# Reading a nanobody interface, edit by edit

The binder covers a largely helical surface of an ESAT-6-like protein from Streptomyces, where charged and polar side chains surround a small nonpolar patch.

Target sequence: MAQGNDGVMLVTYSSLEQAASTIEKQAQRLDQTLEDLQSKIRSVSATFEGDAKTAADAAHKKWDNETRQIHNALKGIARAVREAGPAYQAGDKKAAGNF

Starting nanobody: QVQLQESGGGLVQAGGSLRLSCAASGSDINFYLMGWYRQAPGKQRELVAHSNNIGITVYADSVKGRFTISRDNAKNTVYLQMNSLKPEDTAVYYCNAEEFGRGGGDEDYWGQGTQVTVSS

Folding the sequences together gives this model.
């Protein structure tokens, strides 16, 4: 135990929470940036008609689906990091039966 | 809004295997952290396993090496393969889909549960 402190950085529960929180913050920041970009693209495509409008609508739907999946992936990583902590199961809202 | 339907529970002798299925409808499982929880009589519901859309899996220590979660995106279905079952695994097993809210709120969707009973 004393040997582990001399040349090895030990991962603690608070360190895992900080890493998870950082990942979550970056996920929210990315999601907002992607929404802002889509909004600017929508303002350009708002005047499209006919085939161009159909193509723009399809592209926006695909954009929505892909950004939603990216958000899930990043938040899922943060969850996995939290779950490496020994106290997570005791604090899991789903394990406590919350509705 | 996703709806979840579990199947595959039942009675099995210790050492045996079962595969649970969770069929999702109304939404794509790729939008969710998909998971299995279980609740034994008189106990709190506990995480068994979950899997996200890029293949990161997490297992409870009590099931590592024995249980495997998997996804079939084409069937919009999540599975829990349970091997080397023990009486301690006896519980109602619930499928869960967690949506990470884009405005910061998370939402959980639950199936009805399926009973697994492991006899000695």
């Amino acid at each position: 135990m004393a040997q582990g402190n001399d040349g090895v950085m030990l991962v603690t529960y608070s360190s895992l929470e900080q890493a998870a929180s950082t990942i979550e913050k970056q996920a929210q920041r990315l999601d907002q940036t992607l929404e802002d970009l889509q909004s600017k693209i929508r303002s350009v495509s708002a005047t499209f008609e006919g085939d161009a409008k159909t193509a723009a609508d399809a592209a926006h739907k695909k954009w929505d689906n892909e950004t939603r999946q990216i958000h899930n992936a990043l938040k899922g990583i943060a969850r996995a990091v939290r779950e490496a902590g020994p106290a997570y199961q005791a604090g899991d809202k789903k394990a406590a039966g919350n509705f | 809004q996703v709806q979840l339907q579990e199947s595959g529970g039942g009675l099995v002798q210790a050492g045996g295997s079962l595969r649970l299925s969770c069929a999702a409808s109304g939404s794509d499982i790729n939008f969710y952290l998909m998971g299995w929880y279980r609740q034994a009589p008189g106990k709190q519901r506990e995480l068994v396993a979950h899997s996200n859309n890029i293949g990161i899996t997490v297992y409870a220590d009590s099931v590592k090496g024995r249980f495997t979660i998997s996804r079939d995106n084409a069937k919009n279905t999540v599975y829990l393969q349970m091997n080397s079952l023990k009486p301690e695994d006896t519980a109602v097993y619930y499928c869960n889909a967690e949506e990470f809210g884009r405005g910061g709120g998370d939402e959980d969707y639950w199936g009805q549960g399926t009973q697994v009973t492991v006899s000695s």

Numbering runs sequentially along each chain, without an antibody scheme. All structures and binding outcomes here are computed by a model, not measured. Each candidate edits the best nanobody so far, called the reference, and is compared with it.

## 1. G103R+G105R

Q: Gly103 and Gly105, in the binder's CDR3 loop, make no lasting target contact. What happens with arginine at both?

A: The candidate is predicted to bind better and becomes the reference. Arg103 forms a salt bridge with target Glu35, while Arg105 finds no steady partner. The new charge pair plausibly helps, though neither edit is tested alone.

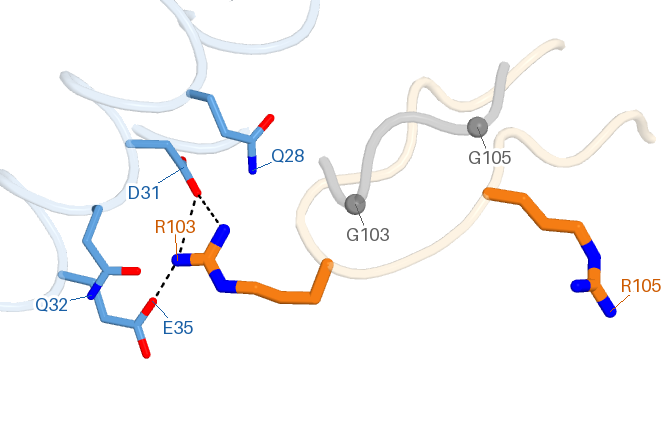
G103R+G105R near target Asp31 and Glu35, with old side chains gray, new ones orange and target residues blue. In every panel, a dashed line is a polar contact in that particular model; the discussion ignores those that don't recur across predictions.

## 2. N52T

Q: Asn52, in CDR2, only grazes target Asn72, Ala73, Gly76 and Ile77. How does threonine compare?

A: Binding is more likely, by the model, and the edit is kept. Thr52 rests against target Gly76. Glycine leaves a shallow hollow on a helix, which a compact, branched side chain may fit well.

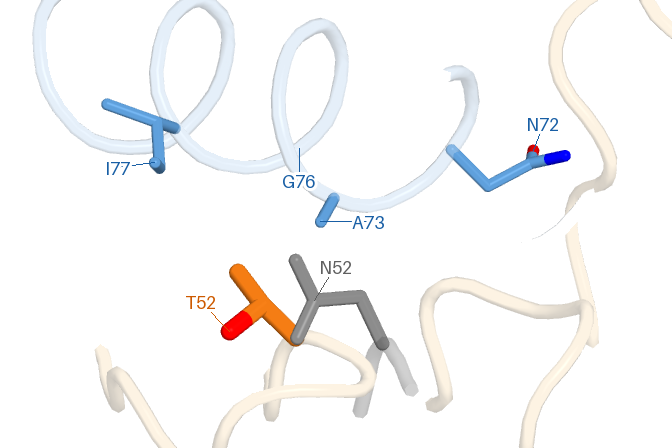
N52T beside target Asn72, Ala73, Gly76 and Ile77.

## 3. E99S

Q: Glu99, in CDR3, forms a salt bridge with target Arg68. What does serine do here?

A: Predicted binding is far worse. Ser99 hardly reaches Arg68, and binder Gly101 loses its backbone hydrogen bond to target His71. The charge pair probably helps seat the loop.

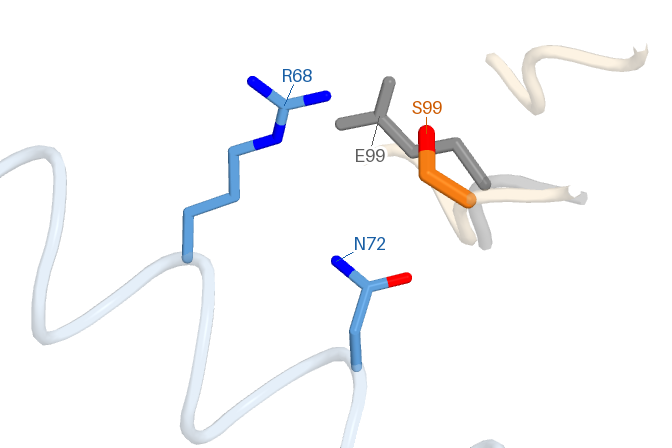
E99S beside target Arg68 and Asn72.

## 4. F31D+T52M

Q: Phe31, in CDR1, lies against target Asn65, Arg68 and Gln69, and Thr52 against Gly76. What follows from aspartate and methionine, respectively?

A: By the model, this candidate is far less likely to bind. It has no reliable pose, so lost aromatic packing and crowding at position 52 are both only possibilities.

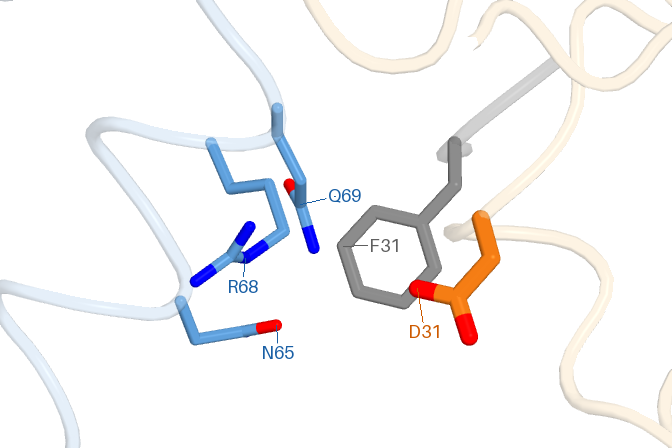
F31D beside target Asn65, Arg68 and Gln69.

## 5. R102S

Q: Arg102, in CDR3, forms a salt bridge with target Asp31, hydrogen-bonds to Thr67, and packs along these, Arg68 and His71. How does serine fare?

A: It is predicted to bind worse. Ser102 keeps only the His71 contact and a backbone hydrogen bond to target Gln28, apparently lacking the reach and charge for the rest.

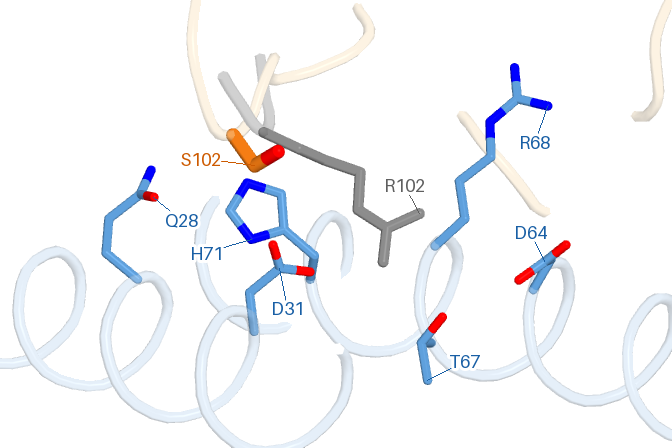
R102S among target Gln28, Asp31, Thr67, Arg68 and His71.

## 6. F31R+G101I

Q: Phe31 covers target Asn65, Arg68 and Gln69, while Gly101's backbone bonds to His71. What if they become arginine and isoleucine?

A: The model makes binding far less likely and settles on no dependable pose. Arg31 might repel target Arg68, or isoleucine might strain CDR3, but these effects cannot be separated.

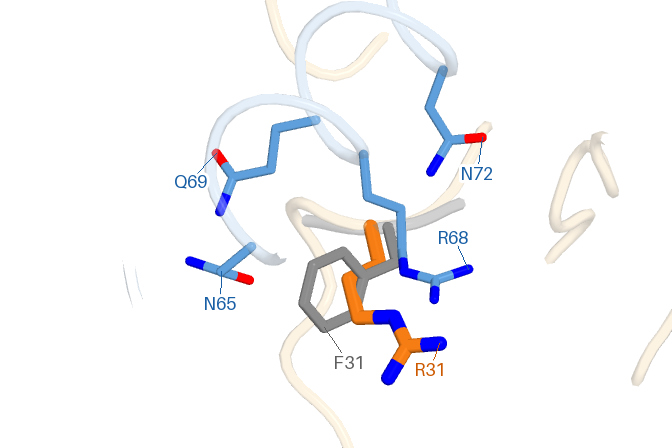
F31R beside target Asn65, Arg68, Gln69 and Asn72.

## 7. V58T

Q: Val58, in CDR2, touches target Ala80 and Glu83. What does swapping a methyl for a hydroxyl do?

A: This candidate is predicted to bind better and takes over as the reference. Thr58 preserves the packing and hydrogen-bonds to Glu83, so the gain probably comes from adding a donor without changing shape.

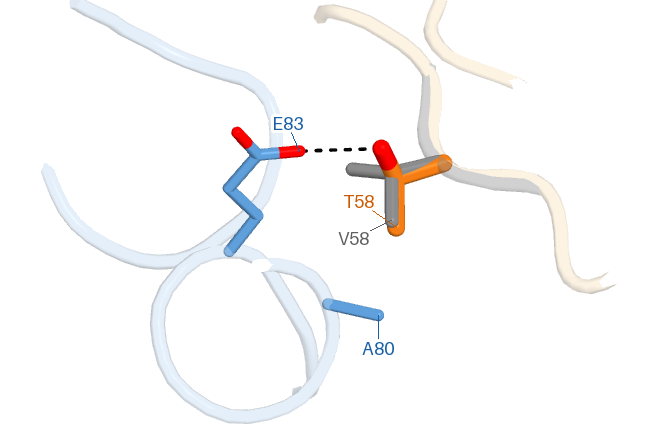
V58T near target Ala80 and Glu83, with the old binder laid onto the new pose.

## 8. R102K

Q: Arg102 pairs with target Asp31 and lies along Thr67, Arg68 and His71. How does lysine, also positive, compare?

A: It is less likely to bind, by the model. Lys102 retains the packing and the Thr67 hydrogen bond, but loses the salt bridge and the backbone bond to target Gln28. Arginine's longer reach and broad tip seem to matter beyond charge.

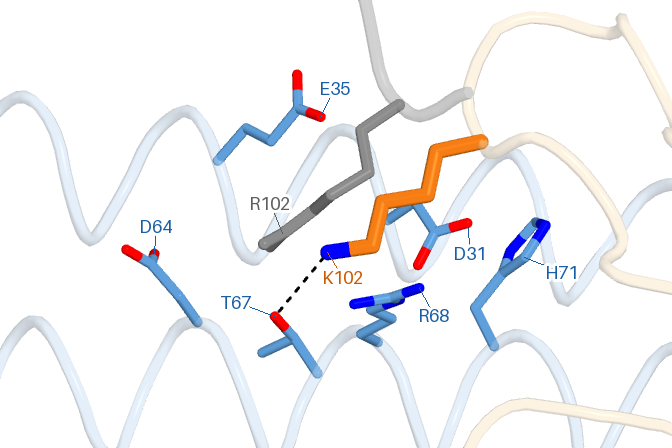
R102K among target Asp31, Thr67, Arg68 and His71.

## 9. I54Y+R102S

Q: Ile54, in CDR2, sits against target Ile77, and Arg102 pairs with Asp31. What do tyrosine and serine do together?

A: Predicted binding is much worse, and the pose is uncertain. R102S already hurt an earlier reference. Tyrosine may add to that, but is not tested alone.

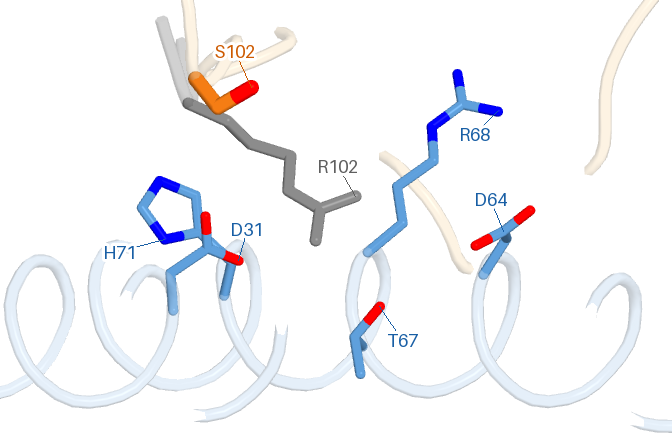
R102S near target Asp31, Thr67, Arg68 and His71, with the variant laid onto the earlier design's pose.

## 10. I54Q

Q: Ile54 makes a nonpolar contact with target Ile77. What changes with glutamine?

A: The candidate is predicted to bind worse. Gln54 touches target Ala73 instead, and binder Asn53 loses its hydrogen bond to that residue's backbone. A polar amide is probably a poorer partner for Ile77.

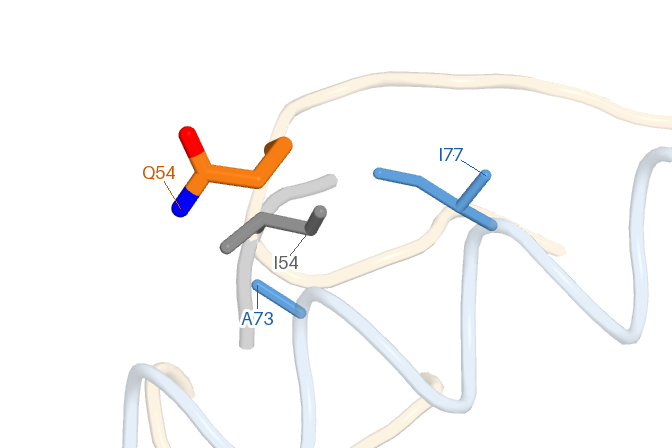
I54Q beside target Ala73 and Ile77.

## 11. F31Y+Y32D

Q: Phe31 packs against target Asn65, Arg68 and Gln69, with a backbone bond to Asn72, while Tyr32 just brushes Arg68. How do tyrosine at 31 and aspartate at 32 fare?

A: Binding becomes far less likely, by the model. With no trustworthy pose, contacts cannot explain the drop or assign it to either edit.

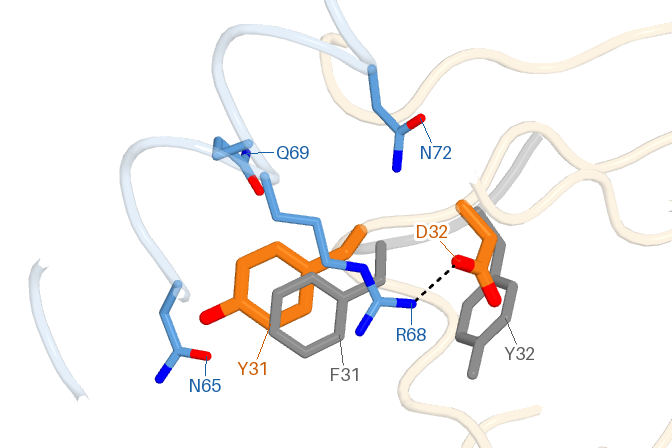
F31Y+Y32D near target Asn65, Arg68, Gln69 and Asn72.

## 12. F100L

Q: Phe100, in CDR3, spreads over target Asn72, Lys75, Gly76 and Arg79. What happens with leucine?

A: It is predicted to bind far worse. Leu100 packs only against Lys75, and its backbone hydrogen bond moves from Asn72 to target His71. The flat ring likely covers this stretch of helix in a way leucine cannot.

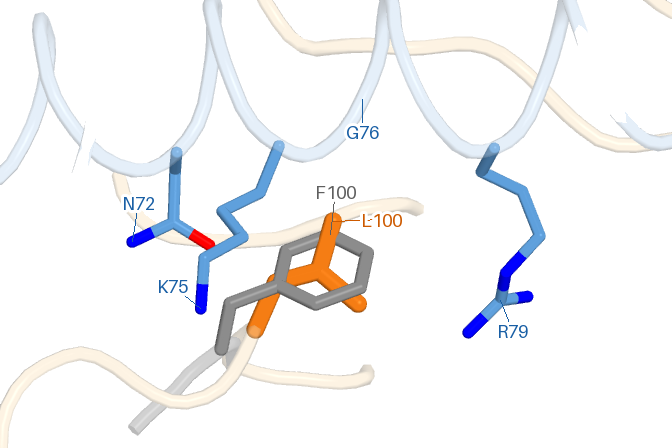
F100L near target Asn72, Lys75, Gly76 and Arg79, with the old binder laid onto the new pose.

## 13. I54F

Q: Ile54 leans on target Ile77. How does phenylalanine, larger but still nonpolar, compare?

A: The model rates binding far less likely. Like glutamine, Phe54 meets target Ala73 rather than Ile77. Shape therefore seems to count alongside hydrophobicity, although the contacts hardly explain so large a drop.

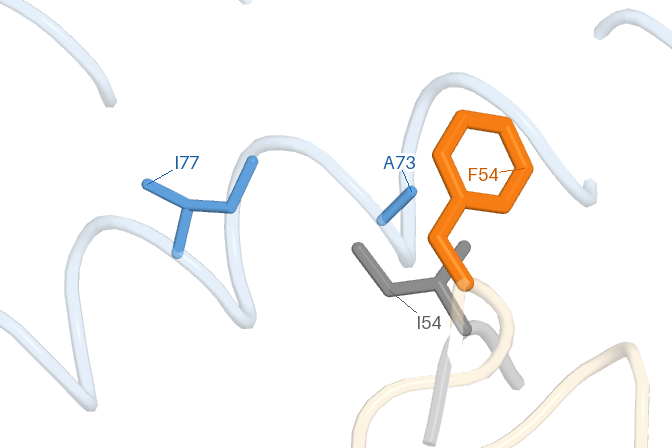
I54F beside target Ala73 and Ile77.

## 14. T52L

Q: Thr52 rests on target Gly76. What does the bulkier leucine do?

A: Predicted binding is worse. Leu52 reaches target Ile77 as well as Gly76, but binder Ile56 loses Ile77 and Asn53 loses its bond to the Ala73 backbone. The extra bulk may displace its neighbours.

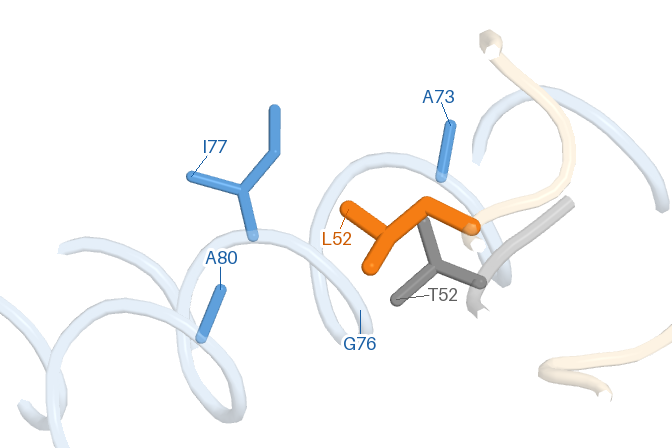
T52L among target Ala73, Gly76, Ile77 and Ala80.

## 15. Y32A+T58Q

Q: Tyr32 skims target Arg68, while Thr58 touches Ala80 and hydrogen-bonds to Glu83. What follows from alanine and glutamine, respectively?

A: This pair is much less likely to bind, by the model. Ala32 has no stable contact, and Gln58 gives up Glu83, bonding instead to Ala80's backbone. Losing Glu83 could matter, as could losing Tyr32's support of CDR1.

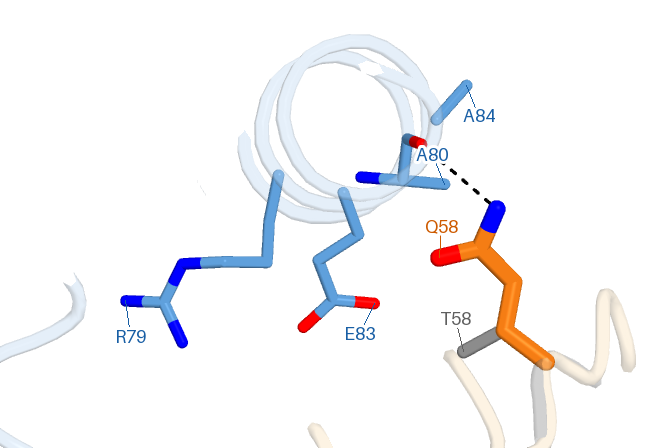
T58Q near target Ala80 and Glu83, with the old binder laid onto the new pose.

## 16. E99Q

Q: Glu99 pairs with target Arg68. How does glutamine, similar in size but neutral, fare?

A: It is predicted to bind far worse. Gln99 still touches Arg68 and hydrogen-bonds to it, but the salt bridge is gone. Together with the serine result, this suggests that the negative charge itself matters.

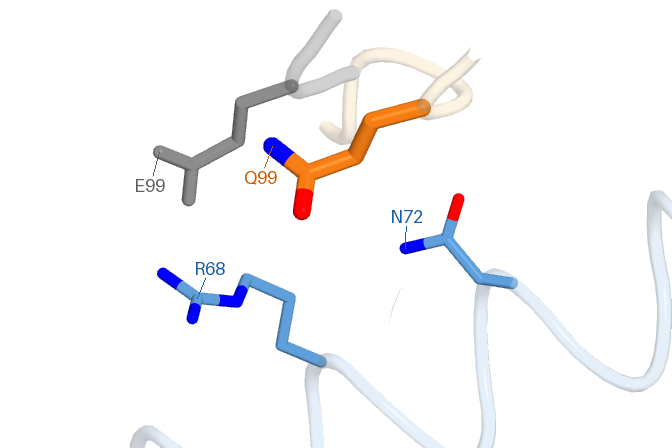
E99Q beside target Arg68 and Asn72.

## 17. E99R+G101A

Q: Glu99 pairs with target Arg68, and Gly101's backbone bonds to His71. What if they become arginine and alanine?

A: Binding is far less likely, by the model. Ala101 keeps the backbone bond, but Arg99 puts positive charge beside Arg68, and the pose shifts. Repulsion would fit the other results at position 99, though alanine may contribute.

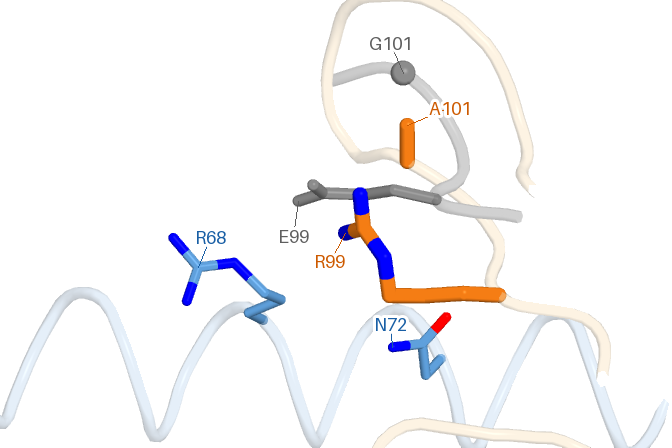
E99R+G101A near target Arg68 and Asn72.

## What this target wants from a binder

The best design is candidate 7, carrying N52T+V58T+G103R+G105R, and it is predicted to bind far better than the starting nanobody.

Its sequence: QVQLQESGGGLVQAGGSLRLSCAASGSDINFYLMGWYRQAPGKQRELVAHSTNIGITTYADSVKGRFTISRDNAKNTVYLQMNSLKPEDTAVYYCNAEEFGRRGRDEDYWGQGTQVTVSS

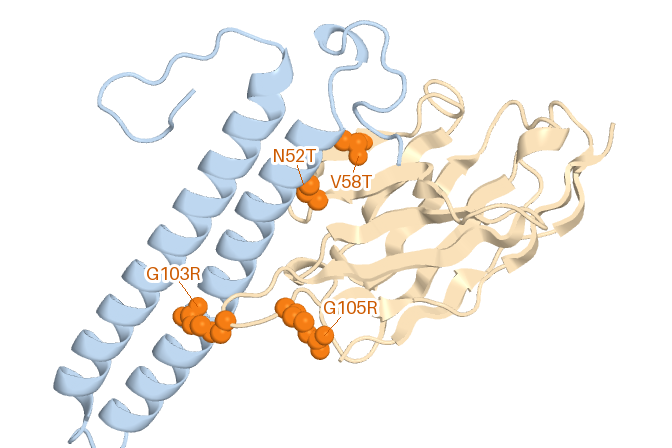
The whole final complex, with the target pale blue, the binder pale orange and side chains that differ from the start as orange spheres.

In CDR3, the predictions favor matched charges around an aromatic ring: Glu99 against target Arg68, Arg102 against target Asp31, and Phe100 across the helix near target Gly76. Binder Arg103 adds salt bridges to target Asp31 and Glu35, although its benefit is only seen together with Arg105.

In CDR2, they favor compact, branched side chains: Thr52 over target Gly76, Ile54 against target Ile77, and Thr58 donating a hydrogen bond to target Glu83. In CDR1, Phe31 covers target Asn65, Arg68 and Gln69. Keeping it is prudent, though it is only ever edited alongside another residue.

The predictions argue against removing the negative charge at binder position 99, replacing Arg102 even with lysine, trading Phe100 for leucine, adding bulk at 52, or putting a polar or aromatic side chain at 54.